Side-chain changes in a minibinder against a peptidyl-prolyl cis-trans isomerase

The site on this peptidyl-prolyl cis-trans isomerase mixes hydrophobic side chains with charged groups and exposed strand backbone. A binder must cover the nonpolar surface without burying polar groups that have no hydrogen-bond partner. All structures and binding outcomes here were computed, not measured.

Target sequence: MKVVKDRVVSLAYQLRTEDGVLVDESPVSAPLEYLHGHGSLIPGLEKALEDHAAGDSFDISIEANDAYGPYDENLVQRVPKDVFMGVDELEVGMRFLAETDQGQVPVEITEIDGDHVVVDDNPMLAGQNLNFHVDVIAVREATEEELAHGHVHGEHGHDHEHKGGGCGCH

Starting 65-residue minibinder: MYRYYVRAARQFAREMEREGILVAEGMEEARSGRPGFRAYPPASEEIEERMERFLIRKLLLLNNQ

Structure prediction before any mutation:
């Protein structure tokens, strides 16, 4: 059974930046499920999965525009050091939660310049090309309920997939 | 993508609030009407890592809620 629109795909993956840093993964023991053909994954990954089948494995490099999006220089701002609470000494790479009109947003210090710092509000992985290793575990038809709702209705997460935390490790 | 990022960050904060878990030091003060822009450290390295993983995964799966 091939990966086509309206099928539910279970996959394992490893997500790395171009320099080889692992930033996310879904192991075979805790696979990712999604409804194919509905924009459920970042565009580059969903496209790469088309026509694959259970048991397939592949590597794919995805450009930033088809992954987490382009880097936006307008999301970089220079602010006084005194806006940062609770820390005596600021360092490049420190991350904070900034209060905005839209809620709390993660930000990262990218430069320190005297009494000011440069802060980056870009989403994580923005502007980065990404490398995925993908294992297709299962492909099934979606139920009519799943198609009507546009998402997977199988058992997920804490309820069943991770109950092994209370079981022996054999 | 920025719109989804902000929405995901807000969802993480609401989930942590529902569990009674502090996301950032001084968050309660920020809600009481602070003047201007302010930024607060994550409550712990664990919370920062949980938030990062949540945001990466949430943006990967845009239509799964």
């Amino acid at each position: 059974m091939k990966v086509v629109k309206d099928r539910v795909v279970s996959l394992a993956y490893q997500l790395r930046t171009e320099d080889g840093v692992l930033v996310d993964e879904s192991p075979v023991s805790a696979p990712l499920e999604y409804l194919h053909g509905h924009g459920s994954l970042i565009p580059g990954l969903e496209k790469a999965l088309e026509d694959h089948a259970a048991g397939d494995s592949f590597d794919i490099s995805i450009e930033a525009n088809d992954a987490y999006g382009p880097y936006d220089e307008n999301l970089v701002q220079r602010v006084p050091k005194d806006v940062f609470m609770g820390v005596d000494e600021l360092e490049v790479g420190m991350r904070f939660l900034a209060e905005t009109d839209q809620g709390q947003v993660p930000v990262e210090i990218t430069e320190i310049d005297g009494d000011h710092v440069v802060v980056d509000d870009n989403p994580m992985l923005a502007g980065q090309n990404l490398n995925f290793h993908v294992d297709v575990i299962a492909v099934r038809e979606a139920t009519e309920e799943e198609l009507a709702h546009g998402h997977v209705h199988g058992e997920h997460g804490h309820d069943h997939e991770h109950k092994g935390g209370g079981c022996g490790c054999h | 993508m920025y719109r989804y990022y902000v929405r995901a960050a807000r969802q993480f904060a609401r989930e942590m609030e529902r569990e009674g878990i502090l996301v950032a030091e001084g968050m309660e003060e920020a809600r009481s009407g602070r003047p201007g822009f302010r930024a607060y450290p994550p409550a712990s390295e664990e919370i920062e890592e949980r938030m990062e993983r949540f945001l990466i995964r949430k943006l990967l799966l845009l239509n799964n809620q």

In the starting model, the binder's first helix lay against target V105, P106 and P123, its short strand paired with target L97 and E99, and its third helix reached target Y13, D24 and M124. Each candidate was compared with the parent, the best design up to that point. Mutations always refer to the binder.

The R10E/R38Y candidate was set against the parent, and its predicted binding was about the same. Binder E10 lost the arginine's hydrogen bond to the target Q102 backbone. Binder Y38 added contact with target V83 and kept the backbone pairing with target E99. The changes may have offset each other or mattered little, and neither was kept.

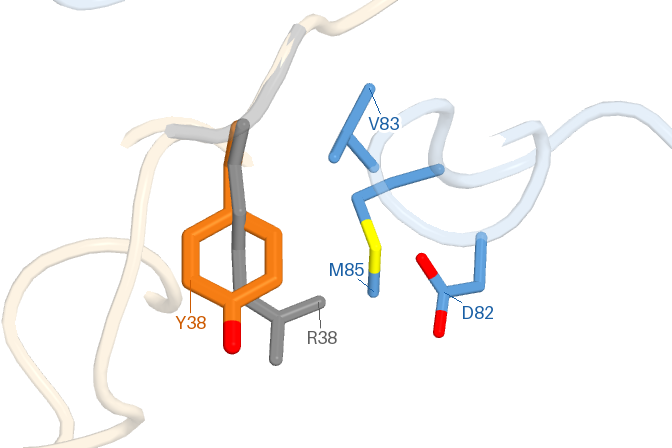
R38Y beside target D82, V83 and M85, with the old side chain gray, the new one orange and target residues blue. Throughout, dashed lines are the polar contacts of just the one model drawn; the text counts only contacts that most of the models share.

For F37K/I56A, the computed affinity held steady. Binder K37 traded hydrophobic contact with target V83 and A98 for a salt bridge to target D101. Binder A56 no longer reached target V23, D24 or L125, but its backbone still hydrogen-bonded to target Y68. The new charge pair may have compensated for the lost packing. The parent was retained.

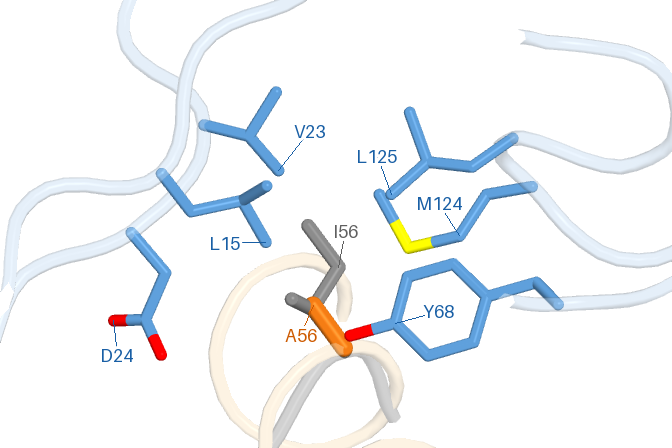
I56A with target L15, V23, D24, Y68, M124 and L125.

R10Y/R38M/R57N was predicted to be strongly detrimental and was discarded. No reliable binding geometry emerged, so the cause was uncertain. Binder positions 10 and 38 had already tolerated other substitutions, which cast suspicion on R57. That arginine had formed a salt bridge with target D24 and hydrogen bonds to target Y13 and the E25 backbone, a network that a short, neutral asparagine would struggle to reproduce.

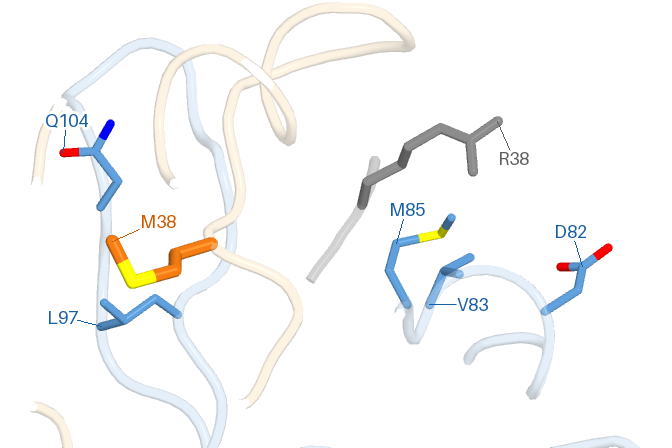
R38M, laid onto the parent's pose, with target D82, V83, M85, L97 and Q104.

V6Y/L60W/N63Y was expected to leave the binder less able to bind. Binder Y6 kept the valine's partners, and W60 reached further, to target L32, L41 and L45. However, binder Y63 lost the hydrogen bond to the target H38 backbone, and binder L62 lost its backbone bond to target S40. The larger rings may have displaced the binder's tail, and the candidate was dropped.

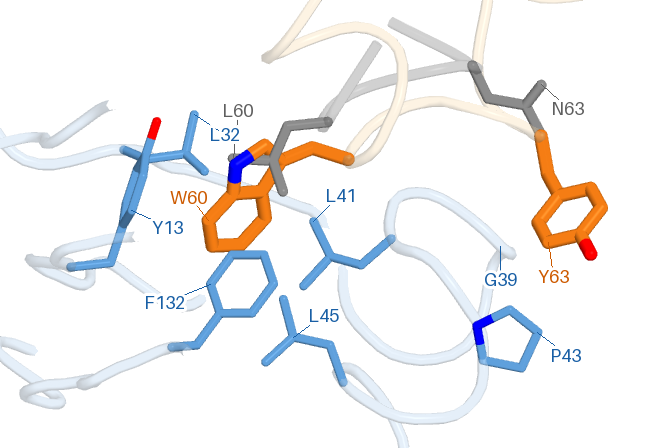
L60W and N63Y with target Y13, L32, G39, L41, P43, L45 and F132.

V6Q/A39V/P41V gave a binder likely looser than the parent, which stayed in place. The complex could not be modelled with confidence. In the parent, binder V6 had touched target Q102 and V105, while A39 and P41 sat against target F96, with A39 also bonding to the backbone of target V83 and M85. Branched valines might have disturbed this close fit, but no mutation could be singled out.

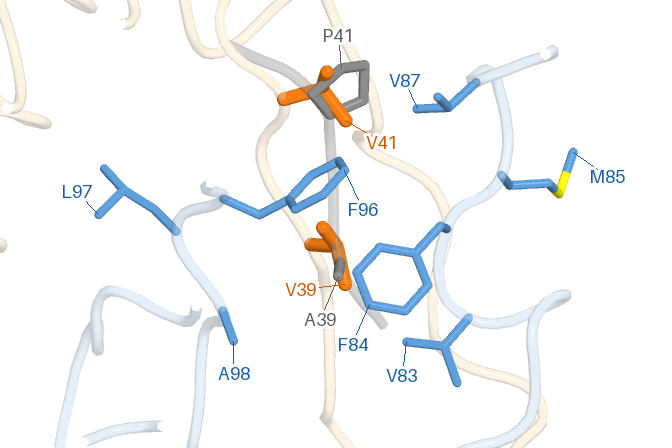
A39V and P41V with target V83, F84, M85, V87, F96, L97 and A98.

With Y5I, predicted binding went down, and the tyrosine was retained. The binder's ring had rested on target P106 and P123, whereas the isoleucine candidate had no dependable pose. Aromatic faces stack well on proline, so hydrophobicity alone was probably insufficient here.

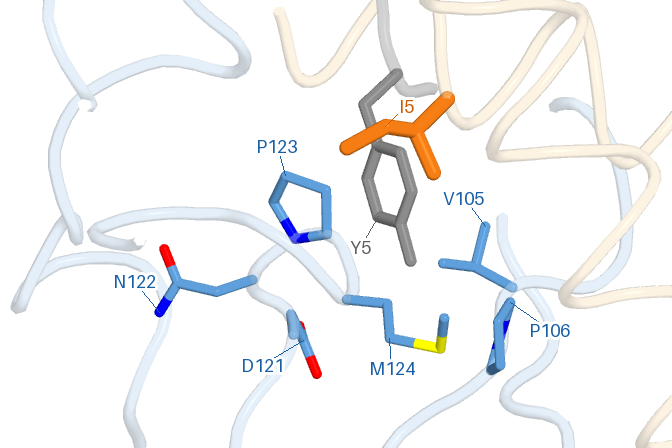
Y5I with target V105, P106, D121, N122, P123 and M124.

When F37Y/E48Q was compared with the parent, its modelled binding was superior. Binder Y37 kept contact with target V83 and A98, extended to Q77, V79 and T100, and hydrogen-bonded to D121. Binder Q48 lay against target R95 as the glutamate had, so no salt bridge was sacrificed. The tyrosine's wider reach was a plausible explanation, but the mutations were not separated. Both were carried forward.

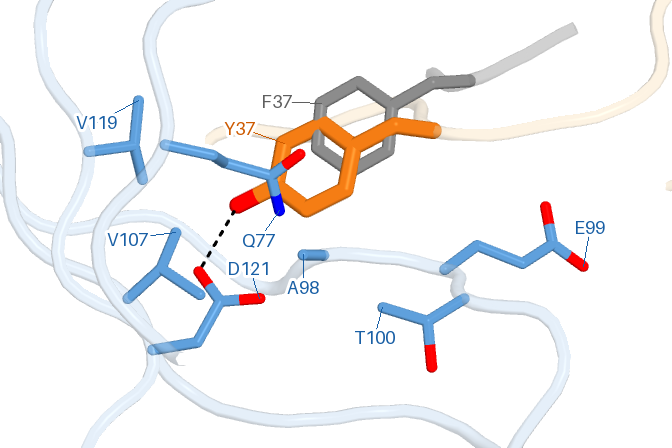
F37Y with target Q77, A98, E99, T100, V107, V119 and D121.

For A13L, the predicted affinity improved, and this candidate became the parent. The binder's alanine had only grazed target Q104, whereas leucine reached both Q104 and L97. The longer nonpolar side chain probably filled space between the first helix and the target's strands.

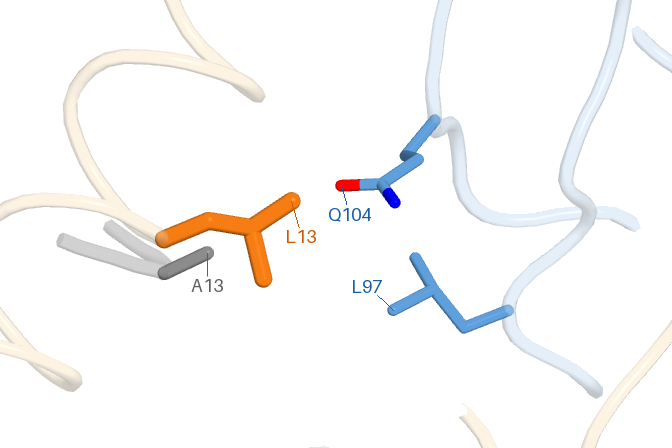
A13L with target L97 and Q104.

Y2N/L55K was likely very detrimental to predicted binding and was rejected. Its placement on the target was unresolved. Binder Y2 had covered target L75, Q102 and P123, and binder L55 had contacted target P106 and M124. Putting a small amide and a charge against these largely nonpolar patches could have been costly at either site.

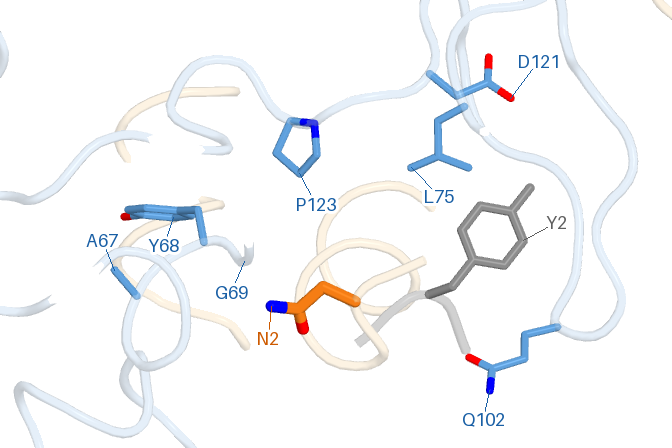
Y2N with target A67, Y68, G69, L75, Q102, D121 and P123.

V6K/A39S/I56T was expected to leave the binder far less able to bind, and was not kept. The pose shifted as binder K6 formed a salt bridge with target D121. Binder S39 lost the backbone bonds to target V83 and M85, and T56 lost target M124 and L125. Because alanine had been tolerated at binder position 56 without reaching L125, lost bulk there seemed a less likely cause than the shift and the broken backbone bonds.

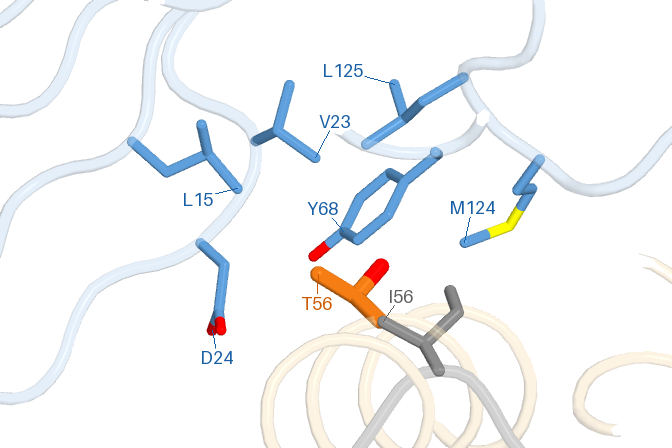
I56T with target L15, V23, D24, Y68, M124 and L125.

Q11R yielded a binder predicted to be much looser than the parent, and the glutamine stayed. Neither side chain made lasting contact with the target. The first helix rearranged its contacts, with binder Y2 and V6 leaving target Q102, but this did not clearly explain so large a loss.

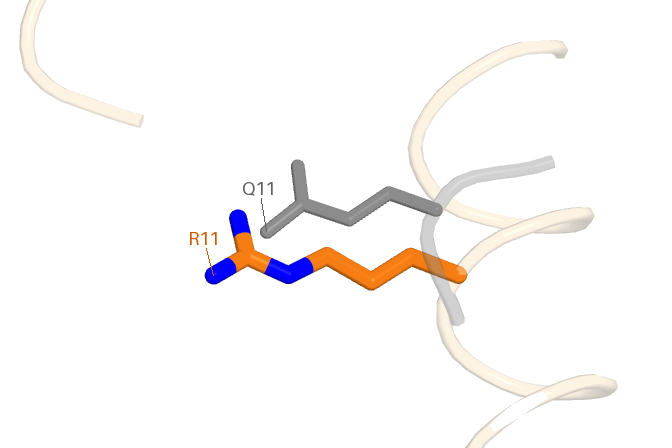
Q11R, with no target residue close enough to be drawn.

With Y2F/R57G/N63T, computed binding fell sharply, and the parent was unchanged. No trustworthy pose was obtained. Binder F2 lacked only a hydroxyl, and N63 had been marginal in this parent, but glycine removed the whole R57 side chain that bridged to target D24 and could also have loosened the helix. This again implicated the arginine without isolating it.

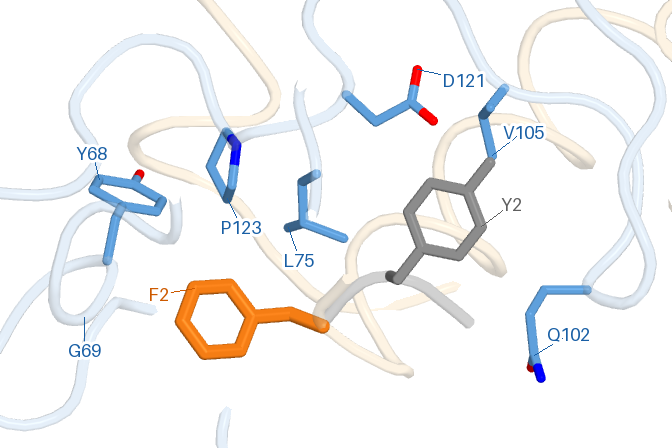
Y2F with target Y68, G69, L75, Q102, V105, D121 and P123.

The E19R/Y37F/L61Q candidate was essentially indistinguishable from the parent in predicted binding and was not adopted. Binder position 19 remained away from the target. Binder F37 lost the hydrogen bond to target D121 but touched V79 and V119, while binder Q61 exchanged contact with target L41 for a hydrogen bond to the target E33 backbone. The tyrosine hydroxyl therefore appeared dispensable in this combination.

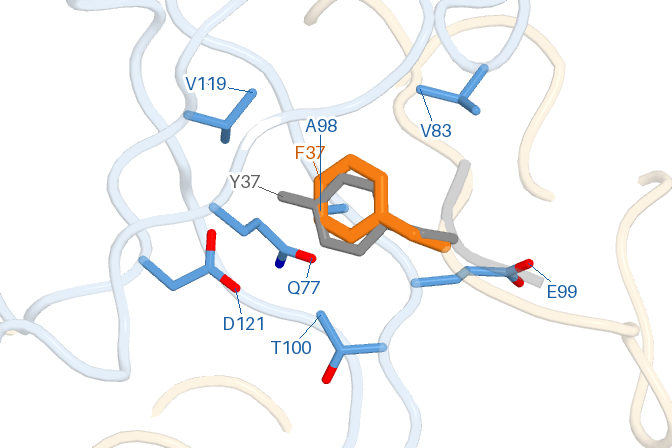
Y37F with target Q77, V83, A98, E99, T100, V119 and D121.

For L13S/A39I, the modelled affinity declined, and both mutations were discarded. Binder S13 hydrogen-bonded to target Q104 but gave up L97, undoing the hydrophobic contact that leucine had added. Binder I39 kept its backbone bonds and extended to target A98 and V119. Either this extra packing failed to compensate, or the bulkier residue carried its own cost.

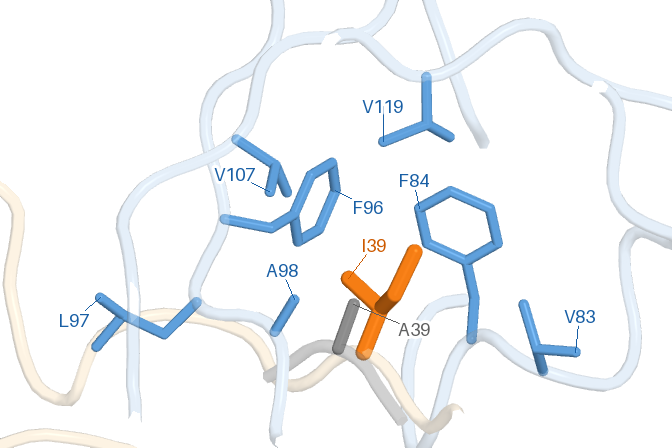
A39I with target V83, F84, F96, L97, A98, V107 and V119.

Y5V/Y40L was predicted to be highly detrimental and was set aside. Binder V5 still touched target P106 and P123 but lost V105 and the hydrogen bond to the P106 backbone. Binder L40 lost target M85 and the backbone pairing with target L97. Either change could have contributed, and the result agreed with the earlier cost of replacing Y5 with a branched aliphatic residue.

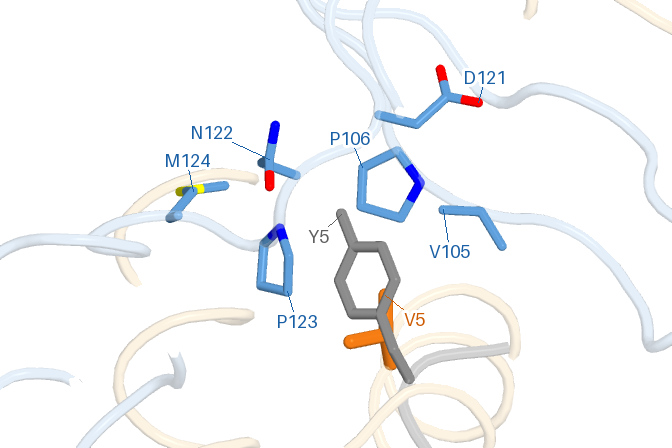
Y5V with target V105, P106, D121, N122, P123 and M124.

Y37F/P42F/L61Q was expected to leave the binder better able to bind, and all three mutations were kept. Binder F37 and Q61 behaved much as they had alongside E19R. Binder P42 had only brushed target R95 and F96, whereas F42 lay against both and also reached target L97 and P106. Since the shared pair had been neutral in that earlier combination, the new ring was the probable source of the gain, although it was never tested alone.

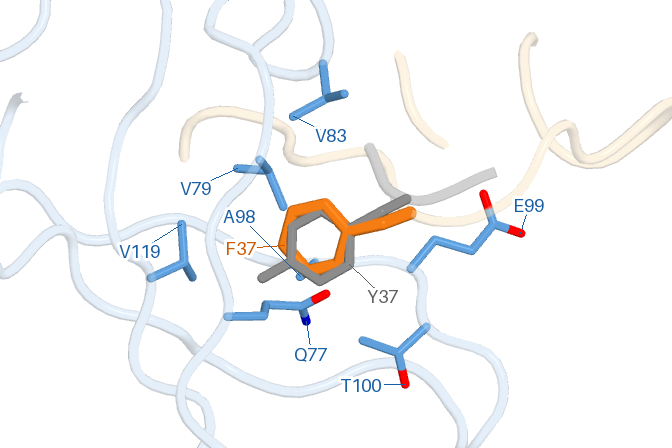
Y37F with target Q77, V79, V83, A98, E99, T100 and V119.

This candidate was the best overall, with a confidently modelled interface and predicted binding far better than the start. It carried A13L, P42F, E48Q and L61Q, with position 37 back at phenylalanine.

Final sequence: MYRYYVRAARQFLREMEREGILVAEGMEEARSGRPGFRAYPFASEEIQERMERFLIRKLLQLNNQ

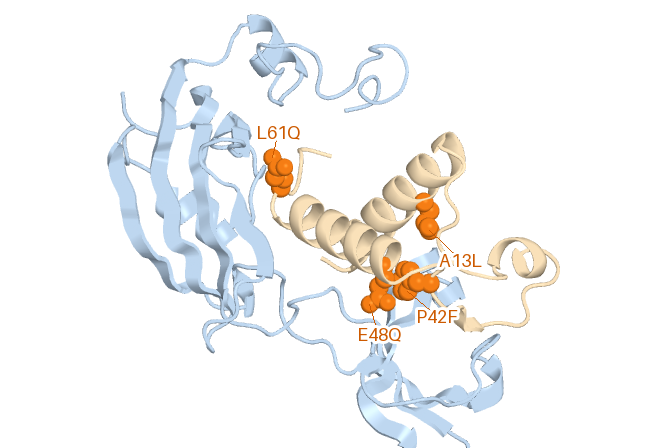
The final complex, with the target pale blue, the binder pale orange and side chains that differ from the start as orange spheres.

Taken together, the predictions favored nonpolar coverage around target L97 and P106, supplied by leucine at binder position 13 and probably by phenylalanine at 42. They favored tyrosine at binder position 5, beside target P106 and P123, and accepted either phenylalanine or tyrosine at 37, near target V83 and A98. Evidence from combined mutations supported keeping binder A39 and Y40 for backbone bonding to target V83, M85 and L97, and binder R57 for its salt bridge to target D24. It likewise supported binder Y2 near target L75 and P123, and nonpolar residues at binder positions 6, 55 and 60. The changes to avoid were branched aliphatic replacements for binder Y5, arginine at 11 and, less certainly, bulky rings in the tail or polar substitutions that cost hydrophobic packing and backbone hydrogen bonds.